The target is an Arf-GAP domain-containing protein from a bony vertebrate, and the sequence used may represent just one domain. Its binding site is a mostly helical surface with exposed hydrophobic side chains and a few acidic ones.

Target sequence: SAAEPYKVLSRTVQRLPGNDVCCDCGSSEPTWLSTNLGILTCIECSGIHREMGVHISRIQSLELDKLGTSELLLAKNVGNNTNAIISFFMAESIVYI

The starting design was a 90-residue minibinder: RRRQLLIMERAMLLAALNQLTDEERAAVEPRGTLTVVQDGDRITKTAIFPVTVGGRPRHLRLTMIILPDPDDPDGRLFRPVSLTMRFEEV

Structure prediction before any mutation:
């Protein structure tokens, strides 16, 4: 059935290298997917994505929402150079107290 | 809180960098220049990265506007509100 295949695919995506932890905080068991950013997050970080709005992040639950196969296949690990660019930009953390 | 604001910043950066082609993304030198300017309540954070695609040197400019967080009752936190990205000829 459609329900069974997407649950298997969701677990497979969660087990891919780099997808076993929240992209934002590193917590285990990331069960939320940003379908446009292609990253997995934990429930706490998913709330922040939801507050930012769909123009920035379209966040959905792997467990509670019915996701299509194409949405799940867009999940990816962030590349090393992208991480390096982001780390450089964020090195000056201004007034986030 | 600070973690929320960092997550917002990362998400905005990811959304912008995902617009680049794989070749462009790989060609960016990830160590560039970073400038932070505060004018009153407005903070402008600008990064410029060297990038060469097809032998043509350019700059990739990222500009983030950061303003007081209207949802912070203590008035101490700042929130990223926009990010723009463009290539510039060297």
């Amino acid at each position: 059935s459609a329900a069974e295949p997407y649950k298997v695919l969701s677990r497979t995506v969660q087990r891919l290298p780099g997808n076993d932890v929240c992209c934002d905080c590193g917590s285990s068991e990331p069960t939320w997917l940003s379908t446009n950013l292609g990253i997995l997050t934990c429930i706490e970080c998913s709330g922040i994505h939801r507050e930012m709005g769909v123009h920035i992040s379209r966040i959905q639950s792997l467990e509670l929402d019915k996701l299509g196969t194409s949405e799940l296949l867009l999940a990816k690990n962030v590349g090393n150079n992208t991480n390096a660019i982001i780390s450089f930009f964020m090195a000056e953390s201004i007034v986030y107290i | 809180r600070r973690r929320q604001l960092l997550i917002m910043e990362r998400a905005m950066l990811l959304a912008a960098l995902n617009q680049l082609t794989d070749e462009e993304r790989a060609a960016v030198e990830p160590r560039g220049t970073l400038t932070v300017v505060q004018d009153g309540d407005r903070i402008t954070k600008t990064a410029i990265f060297p990038v060469t695609v097809g032998g043509r040197p350019r700059h990739l400019r990222l500009t983030m506007i950061i303003l007081p967080d209207p949802d912070d009752p203590d008035g101490r936190l700042f929130r990223p509100v926009s990010l723009t990205m463009r290539f510039e000829e060297v």

The binder's first helix lay across target I48, M52, I86 and M90, while its strands covered target F88 and F89. All structures and effects described here were computed by modelling the interface, and none was measured.

The first variant combined L14->Q, A26->Q and L77->F, and its predicted binding was stronger. In the first helix, Q14 kept leucine's contacts with target I39 and I86 and exchanged target V78 for L37. Glutamine may suit this spot because it can pack with its stem while offering a polar tip. Positions 26 and 77 kept their partners. All three substitutions were carried forward in the running best.

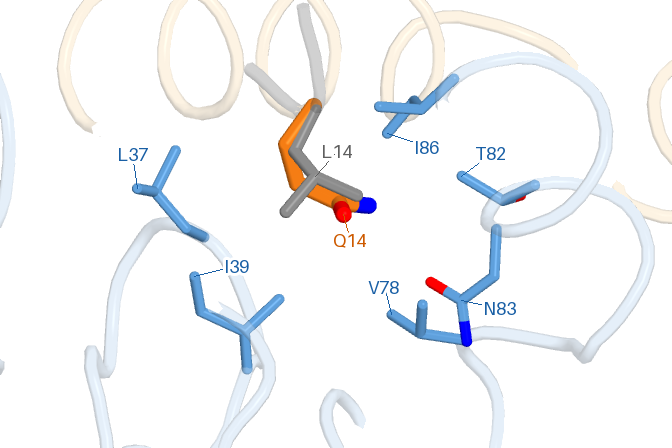
L14->Q beside target L37, I39 and I86, with the old side chain gray, the new one orange and target residues blue. Each close-up shows one of several predicted models, with close polar atoms joined by dashes; only those that persist from model to model count as bonds in the text.

With I7->L, Q14->S and G32->S, predicted binding was far weaker, and the model could not place the binder reliably. I7 had nestled among target D24, C45, I48, H49 and M52. Leucine's different branching might fit there poorly, though shortening Q14 could equally have been responsible.

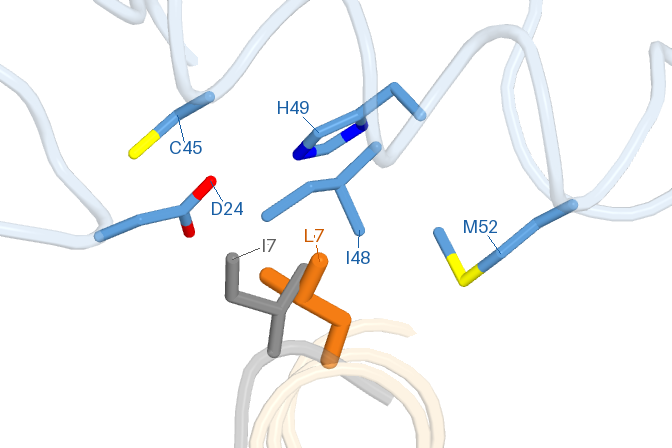
I7->L among target D24, C45, I48, H49 and M52.

The combination of Q14->A, G32->A and F77->R ranked far lower. Of glutamine's three partners, A14 reached only target L37, and R77 in the loop lost target Y96. A methyl group was probably too short to span the surface that Q14 had covered.

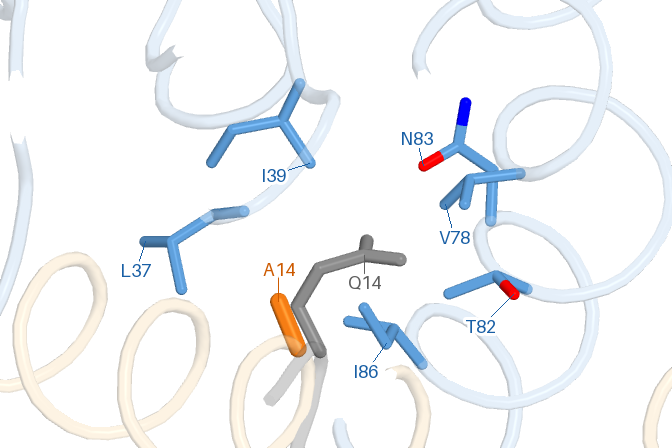
Q14->A near target L37, I39 and I86.

A variant carrying L6->R, N18->S and R76->D was expected to be a much weaker binder. R6 still touched target M90 but brought a charge against that nonpolar side chain. S18 lost the hydrogen bond to the backbone of target L37, and D76 lost the backbone pairing with target I97.

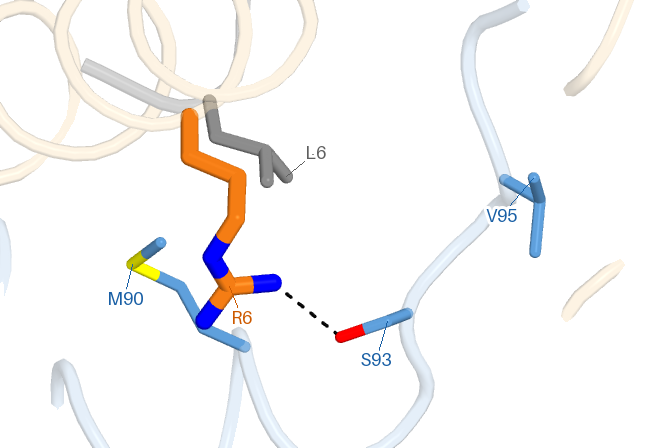
L6->R beside target M90, S93 and V95.

Next came Q14->L, R25->Y and T33->W, which weakened predicted binding. The restored leucine touched target I39 and I86 but not L37. In the second helix, Y25 replaced a backbone hydrogen bond to target N81 with a bond to N83 and packing against I85. The result was consistent with a preference for Q14, without isolating it.

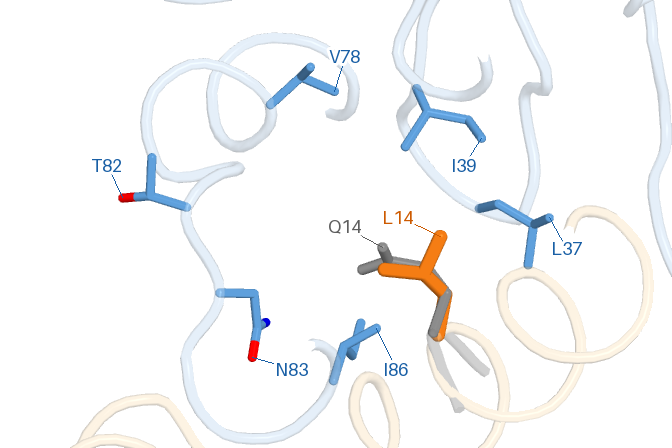
Q14->L near target L37, I39 and I86.

Together, P30->F, F49->L and M64->R were predicted to be highly damaging. F30 kept proline's partners, while L49 lost target I85. On the third strand, R64 hydrogen-bonded to the backbone of target F89, but holding a charge in this hydrophobic cluster may have cost more than the bond returned.

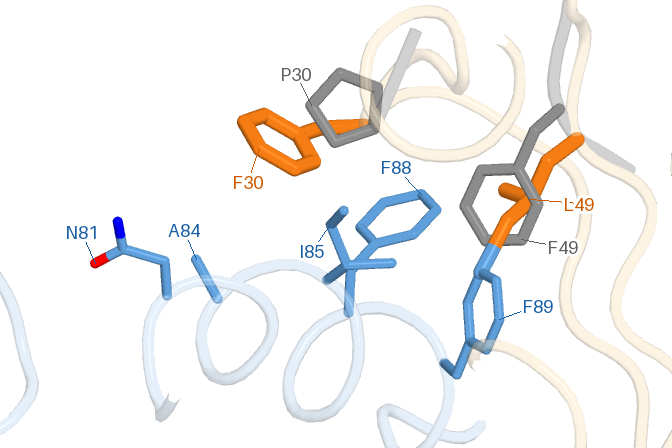
P30->F and F49->L around target A84, I85 and F88.

The variant with E9->A, L13->V and G32->A was predicted to bind more weakly. L13 had bridged target I86, F89 and M90, and the shorter valine no longer reached M90. New contacts from A9 to target I94 and from A32 to target F88 apparently did not compensate.

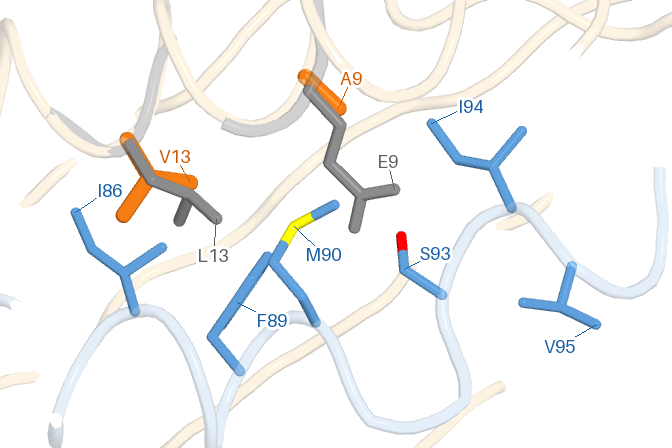
L13->V and E9->A facing target I86, F89, M90 and I94.

Predicted binding fell steeply with R10->M, T33->Y and K45->W. M10 retained arginine's packing against target C23, I86 and M90, but gave up a positive charge near target D24. On the second strand, W45 reached target Y96 while losing lysine's hydrogen bonds to the backbone of target F89 and E92. Either polar loss could have mattered.

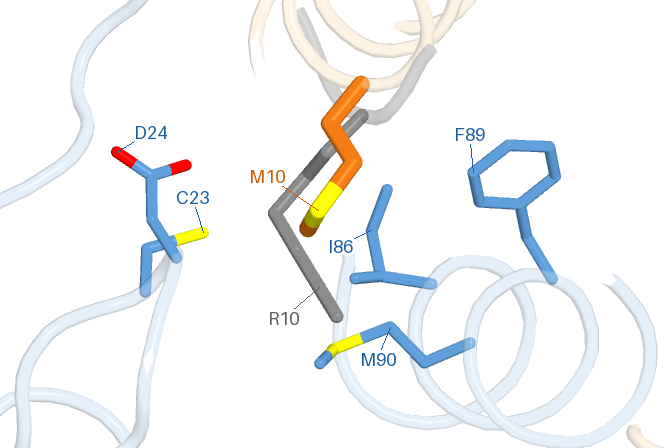
R10->M beside target C23, D24, I86 and M90.

The set Q4->T, F77->Y and F78->E was predicted to be tolerated, with little change in rank. T4 stayed against target I48 without glutamine's hydrogen bond to target E51, and neither Y77 nor E78 held a lasting contact. These peripheral interactions seemed dispensable, and the running best was retained.

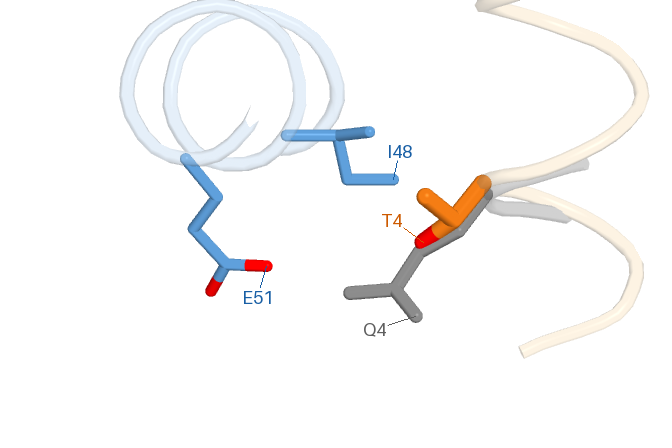
Q4->T near target I48 and E51.

R2->V, V36->I and F49->N also left predicted binding about the same and were not adopted. V2 lost target Y96, and I36 stayed against target E92. On the second strand, N49 kept target F88 but not I85, suggesting that an aromatic ring was unnecessary there.

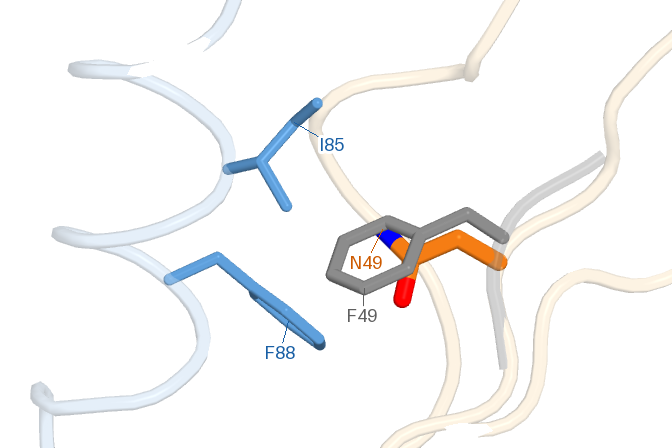
F49->N beside target I85 and F88.

A variant with R2->Y, V28->E and M64->A ranked lower. Y2 touched target I97 in place of Y96, and A64 still met target F89, though with less side chain to offer. E28 lost valine's packing against target I85 and its backbone hydrogen bond to target N81, perhaps because a carboxylate favors water over that nonpolar patch.

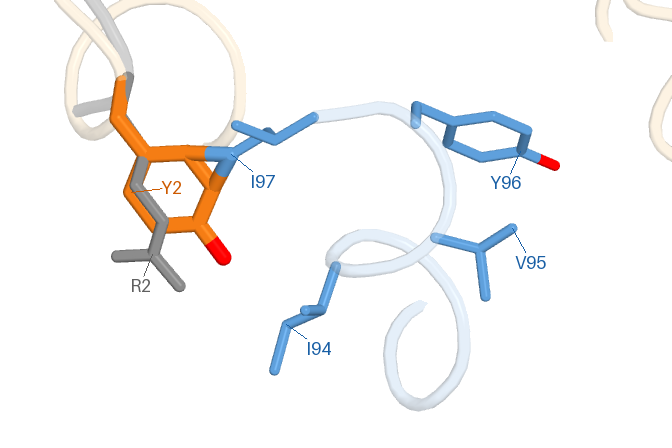
R2->Y near target Y96 and I97.

Introducing R10->L, L17->F and F78->A made predicted binding much weaker and left the binding geometry uncertain. Position 10 again lost its charge. A rigid ring may also have crowded the space where L17 had met target T82, I85 and I86.

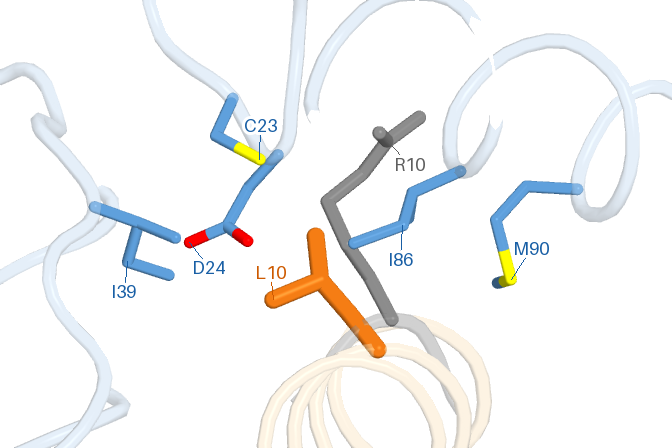
R10->L near target C23, D24, I86 and M90.

With F49->N, F77->L and F87->W, the design ranked about level with the running best, which was kept. N49 again touched target F88, L77 met target Y96 as phenylalanine had, and position 87 remained off the interface. F77 therefore seemed an unlikely source of the first variant's gain.

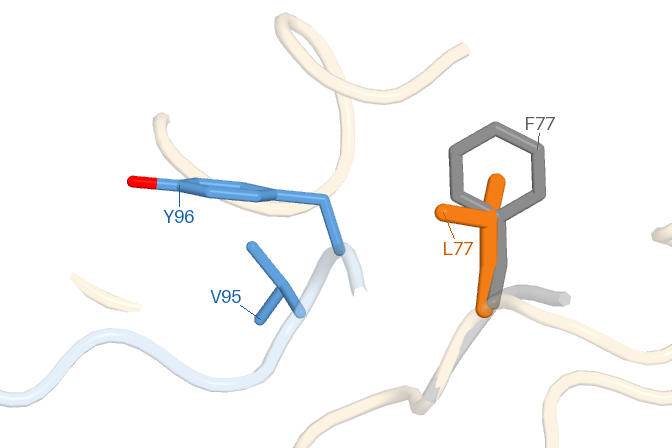
F77->L beside target V95 and Y96.

R10->F, L17->A and R25->K together were predicted to be severely damaging, and no dependable complex emerged. Alanine would leave less bulk against target I85 and I86. Every replacement of R10 had now accompanied a large loss, which suggested a need for its flexible, charged side chain, although it was never changed alone.

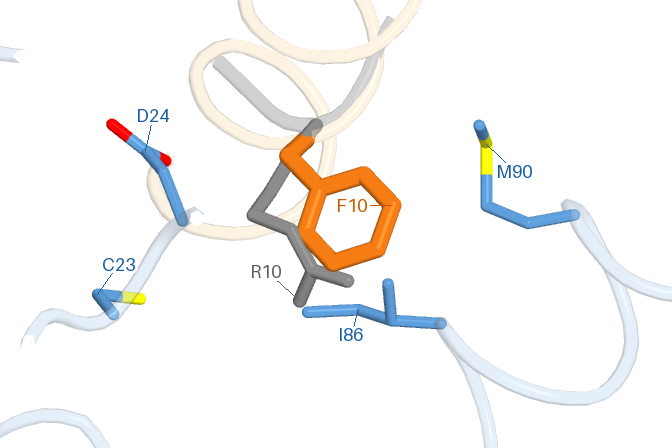
R10->F near target C23, D24, I86 and M90.

The combination N18->I, P30->F and R76->V scarcely altered predicted binding and was set aside. I18 traded a hydrogen bond for packing against target V78, while Q14 gained a bond to the backbone of target L37. V76 packed against target I97, and F30 kept target A84 and I85. Since F30 and N49 had each proved tolerable, R64 became the likeliest cause of the earlier loss with P30->F and F49->L.

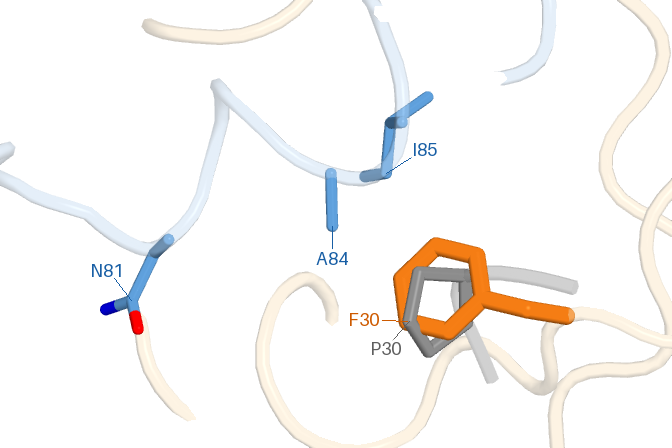
P30->F beside target N81, A84 and I85.

R3->Q, L5->V and I43->A were predicted to be neutral as a group and were not kept. Q3 lost the salt bridge to target E44 but still touched I48. V5 picked up target Y96, and A43 remained against target I94. The salt bridge, at the helix's end, apparently contributed little.

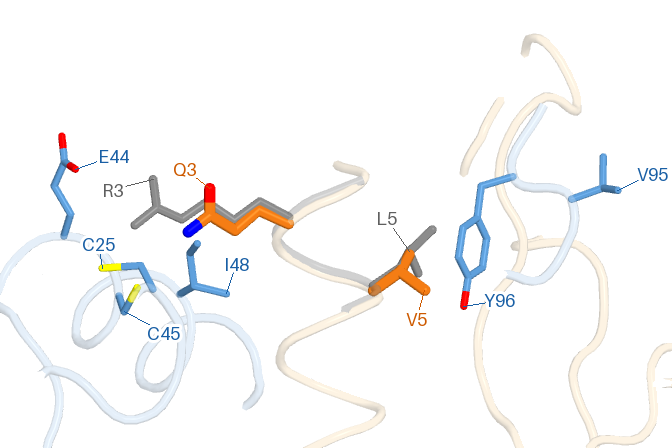
R3->Q and L5->V near target E44, I48 and Y96.

The variant combining L17->V, D22->E and F49->N was predicted to bind more tightly. V17 kept target I85 and I86 and exchanged T82 for N83. N49 touched target F88, now joined by binder A47, and E22 made no lasting contact. Because F49->N had twice appeared in neutral variants, a better fit of the compact valine was a plausible explanation, though untested alone. All three substitutions entered the running best.

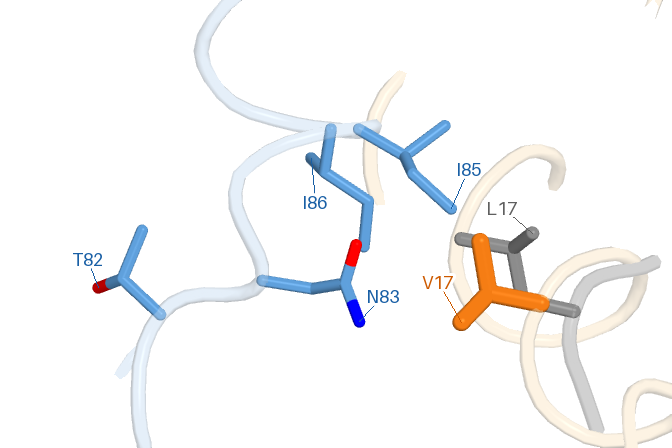
L17->V among target T82, N83, I85 and I86.

On that background, L5->Y, R31->L and G32->M gave weaker predicted binding. Y5 touched target Y96 as leucine had, and M32 had no steady partner. Binder P30 and L31 now packed against target F88, while binder L34, A47 and N49 lost it. The altered loop may have displaced the strands from this ring.

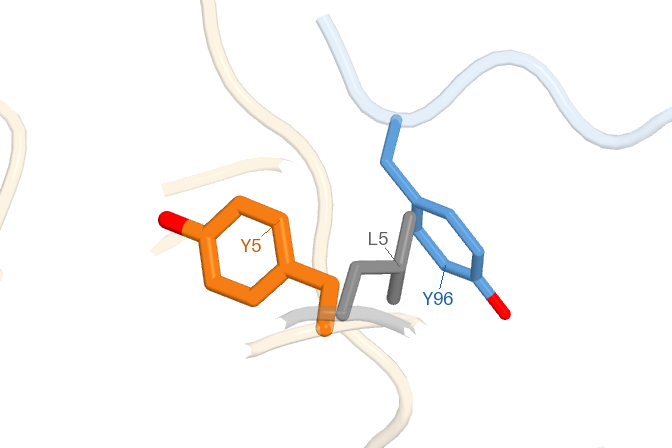
L5->Y beside target Y96.

The best design overall thus carried L14->Q, L17->V, D22->E, A26->Q, F49->N and L77->F. It ranked far higher than the starting design, and its interface was predicted with confidence.

Final sequence: RRRQLLIMERAMLQAAVNQLTEEERQAVEPRGTLTVVQDGDRITKTAINPVTVGGRPRHLRLTMIILPDPDDPDGRFFRPVSLTMRFEEV

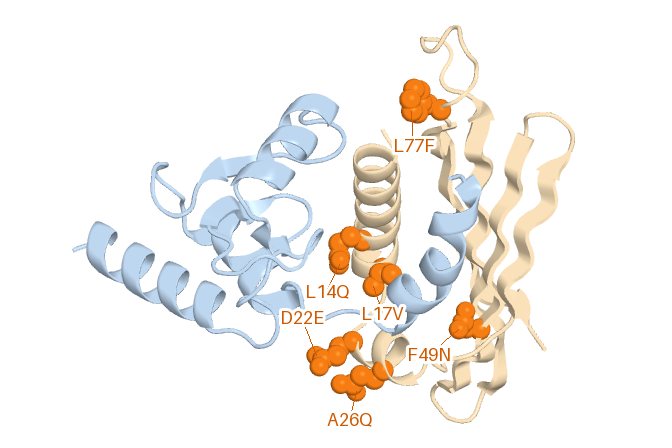
The final complex, with the target pale blue, the binder pale orange and side chains that differ from the start as orange spheres.

For this target, the predictions favored a helix with closely fitted side chains, although grouped substitutions left each preference an inference. On the binder, that meant isoleucine at 7 against target I48 and M52, leucines at 6 and 13 against target M90, and a compact hydrophobic residue at 17 against target I85 and I86. Arginine was favored at 10, near target D24, and glutamine at 14, across target L37, I39 and I86. Beside the helix, binder V28 covered target I85, while L34, A47, L62 and M64 surrounded target F89 and K45 hydrogen-bonded to its backbone. Binder positions 3, 4 and 49 accepted smaller polar residues. The predictions argued against removing the charge at 10, shortening 13 or 14, placing charges at 6, 28 or 64, and enlarging the loop residue at 32.